The patch this nanobody covers on a poly [ADP-ribose] polymerase from Biomphalaria is built from loops, strands and stretches of helix. Tyrosines and other hydrophobic side chains lie among polar residues, with lysine and arginine adding positive charge.

Target sequence: MDLYNPQGHQNEQNLFHGTSPQPIPQINETGFNRSYCGVNGTVYGKGVYFAVNASYSEKYAVPDEQGNKYMYRVKALTGEFIETNQETKYLPKKTGSNRPYDSGGNSNRGIYVIFHDAQVYPEYLITF

Starting nanobody: EVQLVESGGGLVQAGGSLRLSCVASGITIKGLFMAWYRQPPGNERDWVATIDDDDLTYADSVKGRFTVSRDNAKNTLYLQMNSLEPEDTATYYCWDVFLDIWGQGTLVTVSS

Co-folded model of the target and the binder:
Amino acid sequence: MDLYNPQGHQNEQNLFHGTSPQPIPQINETGFNRSYCGVNGTVYGKGVYFAVNASYSEKYAVPDEQGNKYMYRVKALTGEFIETNQETKYLPKKTGSNRPYDSGGNSNRGIYVIFHDAQVYPEYLITF
Amino acid sequence: EVQLVESGGGLVQAGGSLRLSCVASGITIKGLFMAWYRQPPGNERDWVATIDDDDLTYADSVKGRFTVSRDNAKNTLYLQMNSLEPEDTATYYCWDVFLDIWGQGTLVTVSS
């Protein structure tokens, strides 16, 4: 991936993922893997969804029994990005290549979909 | 715990209407990115409609016949289905995109 993305000047981004408390132990242990992503959901592709803006992700932070909310800040290898939509199941291949784009989503809404486990590192778990 | 519970499915004649409800608990759905999907018998789940804040999008097969709405006071997402056809027969699911949480589904059967 990285060897074949010389045009991908922004290889890493800080992204956010608000979450309910239940998946936190699994995410801390094994990261955001493909079994975590929606089995059947594909609004911008079959992957794990992240937001550029923490305020967007905050809406998804579900409080635990003590009222604590949780949000991951991750480093994501977004590479070459392509706009995707509700009909996108898999990232398309780059023009003239066998390699798919590296990430998808909706740039105007600040939404990224990441399709490979190794692309995302949960760097911080923020409690608020 | 976050839960989504769909209801309102049933048997209806072609040309008829149904309104499905998706009641959420454990999370406030106002402004959230949510979707309706359907799974026809023996097939994969197909996208039906999406709502992100006030932005609505629909699959071509349902445009003009189905309408998504959100009642924030009741914490409920709706799918109004009009002019139903036998091809609309499926189990309908609501989905919270970012949390990747699905309801258990509600069966809609459209008879000719």
């Amino acid at each position: 991936m990285d060897l074949y993305n010389p045009q991908g000047h922004q290889n890493e981004q800080n992204l956010f993922h608000g979450t309910s408390p239940q998946p936190i132990p699994q995410i801390n242990e094994t990261g955001f893997n493909r079994s975590y992503c929606g089995v059947n959901g594909t609004v911008y592709g079959k992957g794990v969804y992240f937001a550029v803006n923490a305020s967007y992700s905050e809406k998804y932070a579900v409080p635990d029994e003590q009222g604590n909310k949780y949000m991951y800040r991750v480093k994501a290898l977004t590479g070459e990005f392509i706009e995707t939509n509700q009909e996108t199941k898999y990232l398309p291949k780059k023009t003239g290549s066998n390699r798919p784009y590296d990430s998808g989503g909706n740039s105007n809404r600040g939404i990224y979909v990441i399709f490979h486990d190794a692309q995302v590192y949960p760097e911080y778990l923020i409690t608020f | 715990e976050v839960q989504l519970v769909e209801s309102g499915g049933g048997l209806v004649q072609a040309g008829g209407s149904l309104r499905l409800s998706c009641v959420a608990s454990g999370i406030t759905i106002k402004g959230l990115f949510m979707a309706w999907y359907r799974q026809p018998p023996g097939n994969e789940r197909d996208w039906v409609a999406t709502i992100d804040d006030d932005d609505l999008t629909y699959a071509d097969s349902v445009k003009g016949r189905f309408t998504v709405s959100r009642d924030n006071a009741k914490n409920t997402l709706y799918l109004q289905m009009n002019s139903l056809e036998p091809e609309d027969t499926a189990t309908y699911y609501c989905w919270d995109v970012f949390l990747d949480i699905w309801g258990q589904g509600t069966l809609v059967t459209v008879s000719s």

Residues are numbered sequentially along each chain, without an antibody numbering scheme. All structures and binding effects here come from computation, and none has been measured. Each trial mutates the working design, the best nanobody so far, and is compared with it.

## Trial 1: Position 32

The first mutation puts tryptophan in place of Leu32, a CDR1 residue resting against the target's Lys59 and Tyr60. Predicted binding is weaker. No reliable docking emerges, but the large ring may be too bulky for this spot on the helix.

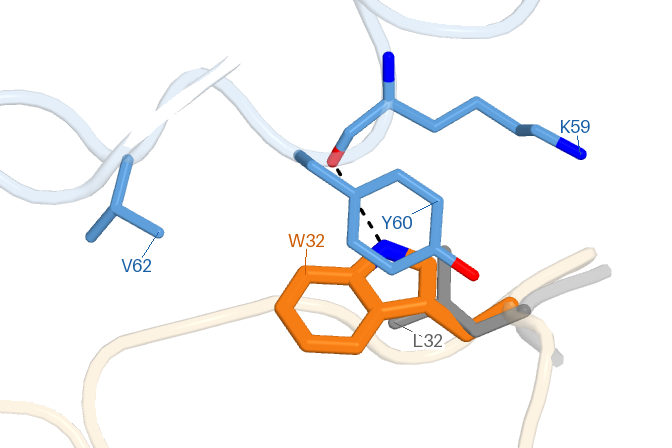
Tryptophan in place of Leu32 near the target's Lys59, Tyr60 and Val62, with the old side chain gray, the new one orange and the target blue. Throughout, dashed lines are the polar contacts of just the one model drawn; the description keeps to bonds found in a majority of the models.

## Trial 2: Positions 52 and 98

Glutamate goes in place of Asp52 in CDR2, and tyrosine in place of Phe98 in CDR3. The aspartate hydrogen-bonds to the target's Tyr56 and forms a salt bridge with Arg109. The phenylalanine nestles among the target's Tyr49, Phe50, Tyr56, Tyr60 and Ile111.

The pair brings a predicted loss, and the binding geometry is uncertain. Tyrosine's hydroxyl might be hard to bury in that pocket, though either mutation could be responsible.

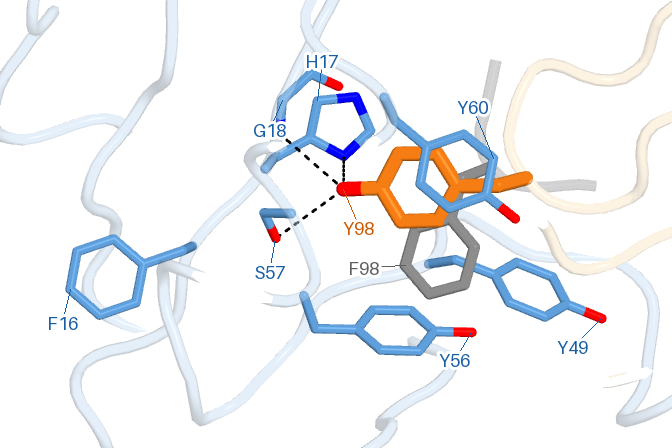
Tyrosine in place of Phe98, with the target's His17, Gly18, Tyr49, Tyr56 and Tyr60.

## Trial 3: Position 98

Leucine in place of Phe98 changes only the occupant of that aromatic pocket. It is predicted to destabilize the complex. The model offers no dependable contacts, but a shorter, branched side chain may fill the space poorly.

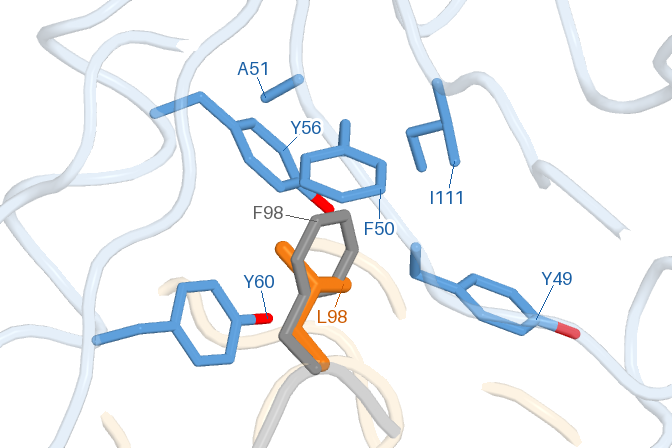
Leucine in place of Phe98 among the target's Tyr49, Phe50, Tyr56, Tyr60 and Ile111.

## Trial 4: Positions 52 and 98

This trial combines glutamate in place of Asp52, the partner of the target's Tyr56 and Arg109, with methionine in place of Phe98 in the pocket. Predicted binding is stronger, and both mutations enter the working design.

Glu52 keeps the hydrogen bond and salt bridge. Met98 touches the pocket's aromatic residues, though not Ile111 in this model, and its flexible chain may adapt where leucine cannot. Neither earns the credit alone, but the result points to tyrosine as the likelier problem in trial 2.

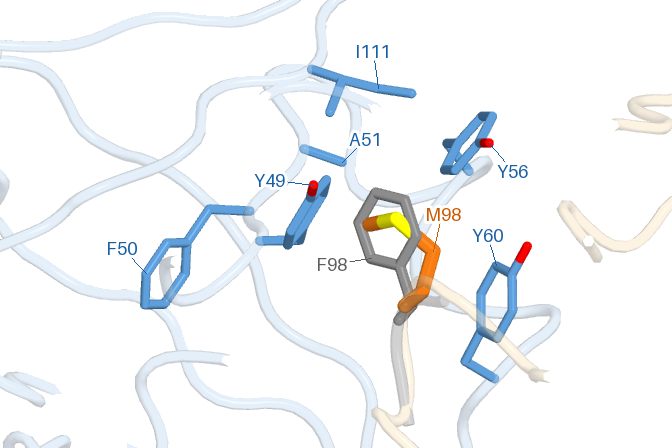
Methionine in place of Phe98 among the target's Tyr49, Phe50, Tyr56, Tyr60 and Ile111.

## Trial 5: Position 96

Next comes methionine in place of Asp96, a CDR3 residue lying against the target's Tyr60. The result is a predicted gain, and it carries forward.

Met96 touches the same tyrosine, whose ring probably prefers a hydrophobic neighbor to a carboxylate. Elsewhere, binder Asp46 gains a salt bridge to the target's Lys89, while binder Gly31 loses its backbone hydrogen bond to Lys59.

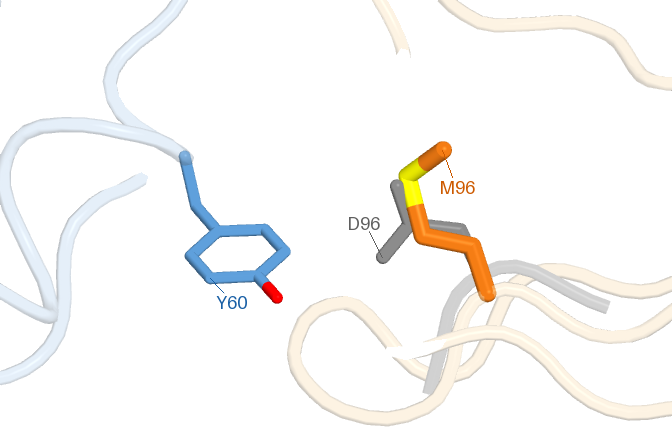
Methionine in place of Asp96 beside the target's Tyr60.

## Trial 6: Position 32

Glutamine in place of Leu32 offers an amide where leucine meets the target's Lys59 and Tyr60. The predicted loss is large, and the nanobody's placement becomes uncertain. A polar group is probably a poor match for the lysine's hydrocarbon stem and the tyrosine's ring.

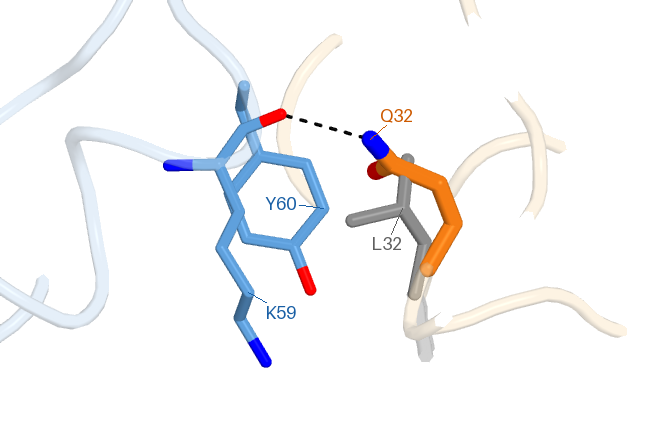
Glutamine in place of Leu32 near the target's Lys59 and Tyr60.

## Trial 7: Positions 33 and 52

Leucine goes in place of Phe33, and aspartate in place of Glu52. The CDR1 phenylalanine contacts the target's Val43, Tyr44 and Ile111, and its backbone hydrogen-bonds to Tyr60. The glutamate engages the target's Tyr56 and Arg109.

Together they weaken predicted binding. Leu33 retains only the backbone bond, while Asp52 holds the target's Arg109 but lets go of Tyr56. Either lost packing or shorter reach could explain the decline.

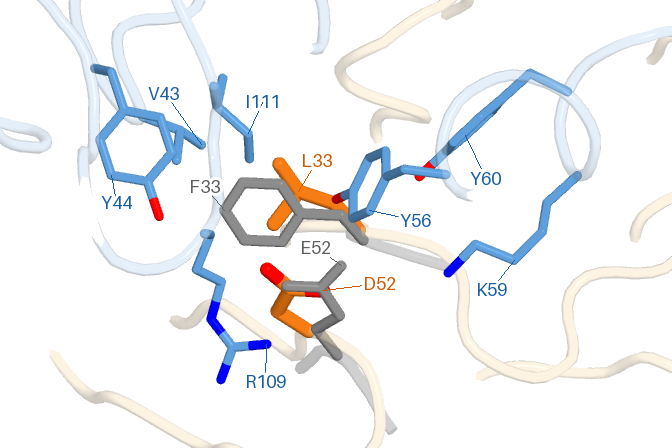
Leucine in place of Phe33 and aspartate in place of Glu52, with the target's Val43, Tyr44, Tyr56, Tyr60, Arg109 and Ile111.

## Trial 8: Position 32

Proline in place of Leu32 again alters the contact with the target's Lys59 and Tyr60. This is predicted to destabilize the complex severely. Pro32 touches only the tyrosine, and binder Ile27 loses its own contact with that ring. Proline restricts the backbone, so it may distort CDR1 as well as offering less surface.

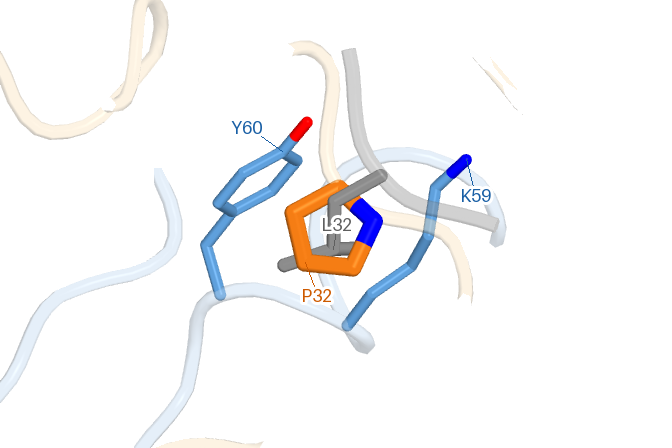
Proline in place of Leu32 near the target's Lys59 and Tyr60.

## Trial 9: Position 52

Lysine in place of Glu52 reverses the charge of the side chain that bonds with the target's Tyr56 and Arg109. Predicted binding is far weaker. No trustworthy arrangement is found, but the likely cause is a salt bridge exchanged for repulsion between positive charges.

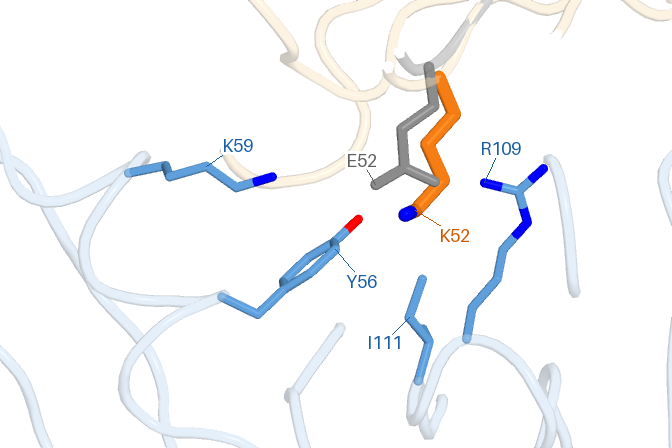
Lysine in place of Glu52, laid onto the earlier design's pose, near the target's Tyr56, Lys59 and Arg109.

## Trial 10: Positions 32 and 97

Here serine goes in place of Leu32, which leans on the target's Lys59 and Tyr60, and leucine in place of Val97, which touches the target's Val43 and Tyr49 from CDR3.

The outcome is a predicted loss. Ser32 no longer reaches the lysine, and Leu97 trades the target's Val43 for Tyr56, while binder Met98 loses contact with Tyr56 and Ile111. A small polar residue at 32 is a plausible culprit, though the effects are not separated.

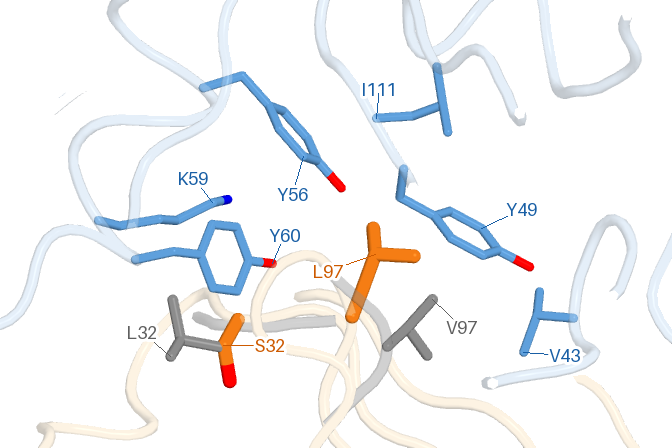
Leucine in place of Val97 and serine in place of Leu32, with the target's Val43, Tyr49, Tyr56, Lys59 and Tyr60.

## Trial 11: Position 32

Isoleucine in place of Leu32 presents an isomer to the target's Lys59 and Tyr60. Predicted binding weakens. Ile32 touches the same residues, so its contacts do not explain the loss, although branching next to the backbone may sit less comfortably in this loop.

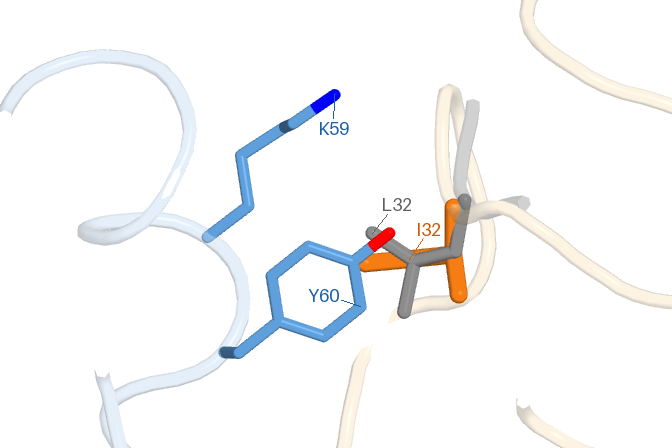
Isoleucine in place of Leu32 beside the target's Lys59 and Tyr60.

## Trial 12: Positions 32 and 52

Methionine in place of Leu32, next to the target's Lys59 and Tyr60, comes with lysine in place of Glu52, the partner of Tyr56 and Arg109. A large predicted loss follows, with no clear binding mode. Lys52 did similar damage alone, so little can be concluded about methionine.

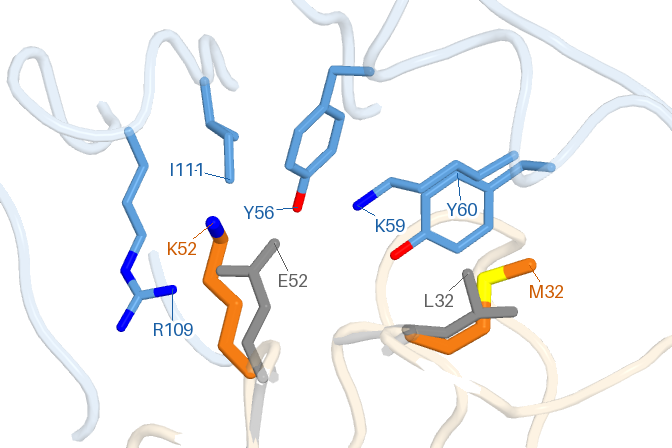
Lysine in place of Glu52 and methionine in place of Leu32, laid onto the earlier design's pose, near the target's Tyr56, Lys59, Tyr60 and Arg109.

## Trial 13: Positions 50 and 97

Valine goes in place of Thr50, a CDR2 residue that grazes the target's Gln86, and leucine in place of Val97, which contacts the target's Val43 and Tyr49. Predicted binding is about the same, and the working design stays as it is.

Val50 settles against the glutamine and Leu97 again meets the target's Tyr49 and Tyr56, but binder Met98 loses Tyr49 and Ile111. These changes may cancel. Leucine's apparent tolerance here adds to the suspicion of serine in trial 10.

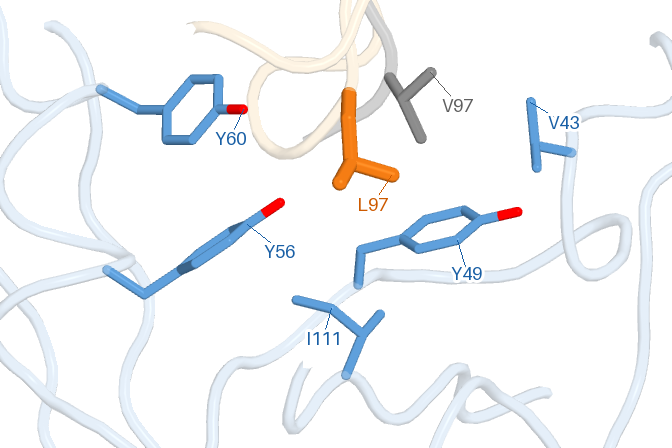
Leucine in place of Val97 among the target's Val43, Tyr49, Tyr56 and Tyr60.

## Trial 14: Positions 33 and 95

Leucine in place of Phe33 is paired with asparagine in place of Trp95. The phenylalanine's ring contacts the target's Val43, Tyr44 and Ile111, and the CDR3 tryptophan covers Thr42, Val43 and Tyr49.

The combination is predicted to stabilize the complex, and both mutations are kept. Leu33 preserves the backbone bond to the target's Tyr60, and Asn95 hydrogen-bonds to Thr42. Packing is lost, so the contacts do not readily explain the gain. Smaller residues may relieve crowding around the target's Val43, but neither mutation is tested alone.

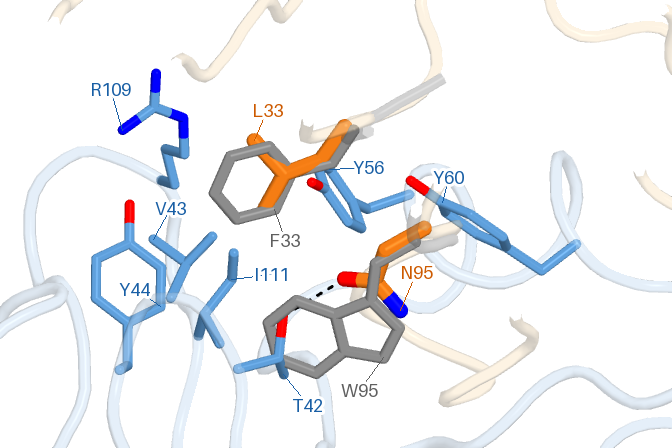
Leucine in place of Phe33 and asparagine in place of Trp95, with the target's Thr42, Val43, Tyr44, Tyr60 and Ile111.

## Trial 15: Position 95

Leucine in place of Asn95 swaps the amide bonded to the target's Thr42 for a hydrocarbon of similar size. Predicted binding is essentially unchanged, and asparagine stays. Leu95 simply lies against the threonine, suggesting that modest size matters more here than the hydrogen bond.

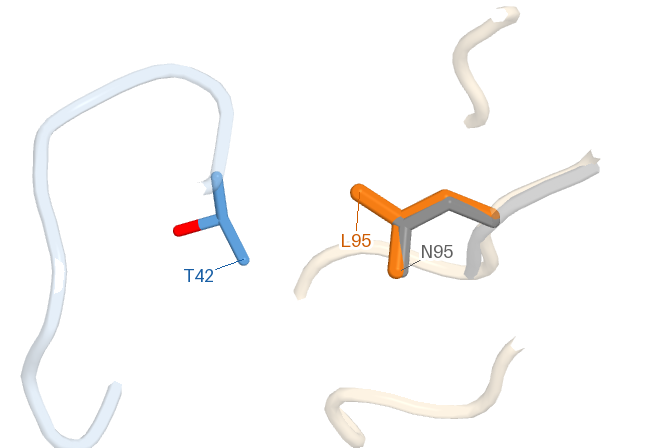
Leucine in place of Asn95 beside the target's Thr42.

## Trial 16: Position 26

Arginine goes in place of Gly26, a CDR1 residue that only brushes the target's Val62. This yields a predicted gain and joins the working design. Arg26 merely skims the target's Gln22, Val62 and Pro63, while binder Trp102 picks up a contact with Thr42. Such light touches leave the reason unclear.

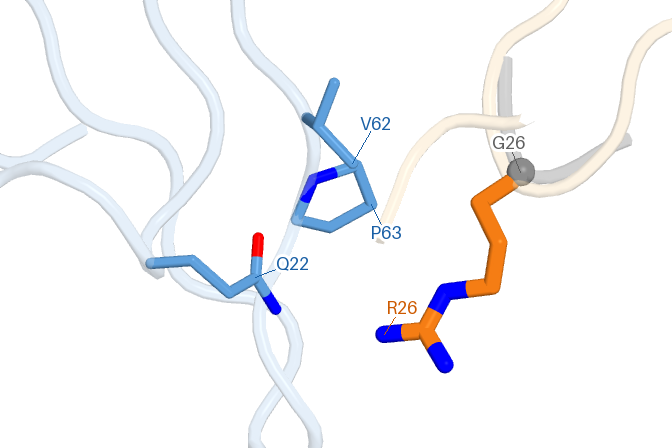
Arginine in place of Gly26 near the target's Gln22, Val62 and Pro63.

## Trial 17: Position 33

Isoleucine goes in place of Leu33, which now rests on the target's Arg109 and bonds through its backbone to Tyr60. Predicted binding is much weaker.

Ile33 keeps the backbone bond but leaves the arginine. Binder Glu52 stops packing against the target's Tyr56, Asn95 loses its bond to Thr42, and Met98 loses Phe50. Branching beside the backbone may shift the fit across the interface.

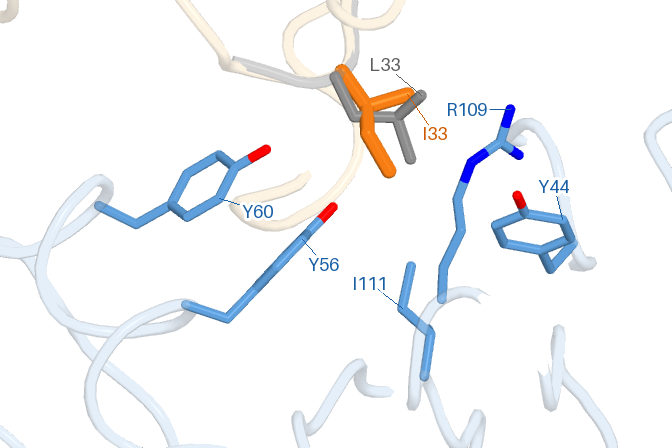
Isoleucine in place of Leu33 among the target's Tyr44, Tyr56, Tyr60, Arg109 and Ile111.

## What the target wants

The best design comes from trial 16 and carries Arg26, Leu33, Glu52, Asn95, Met96 and Met98. Its predicted binding is far stronger than the starting nanobody's, and its interface is modelled with confidence.

Final nanobody: EVQLVESGGGLVQAGGSLRLSCVASRITIKGLLMAWYRQPPGNERDWVATIEDDDLTYADSVKGRFTVSRDNAKNTLYLQMNSLEPEDTATYYCNMVMLDIWGQGTLVTVSS

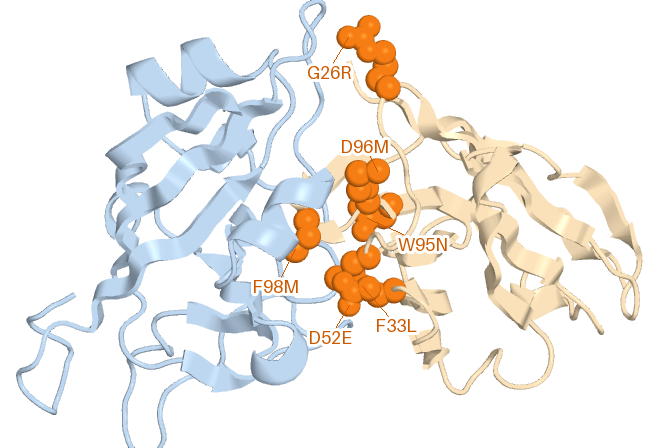
The whole final complex, with the target pale blue, the binder pale orange and side chains that differ from the start as orange spheres.

The predictions favor hydrophobic side chains of the right shape around the target's Tyr60 and the adjoining aromatic pocket: leucine at binder positions 32 and 33, and methionine at 96 and 98. They also favor an acid at binder position 52, with glutamate reaching both Tyr56 and Arg109 on the target. Asparagine and leucine serve equally at binder position 95, and arginine helps at 26. The support for Leu33, Glu52, Asn95 and Met98 over the original residues comes from paired mutations.

The same predictions argue against a positive charge at binder position 52, against leucine and probably tyrosine at 98, and against bulky, polar or proline replacements at 32. Even isoleucine is disfavored at 32 and 33, where hydrophobicity alone does not appear to be enough.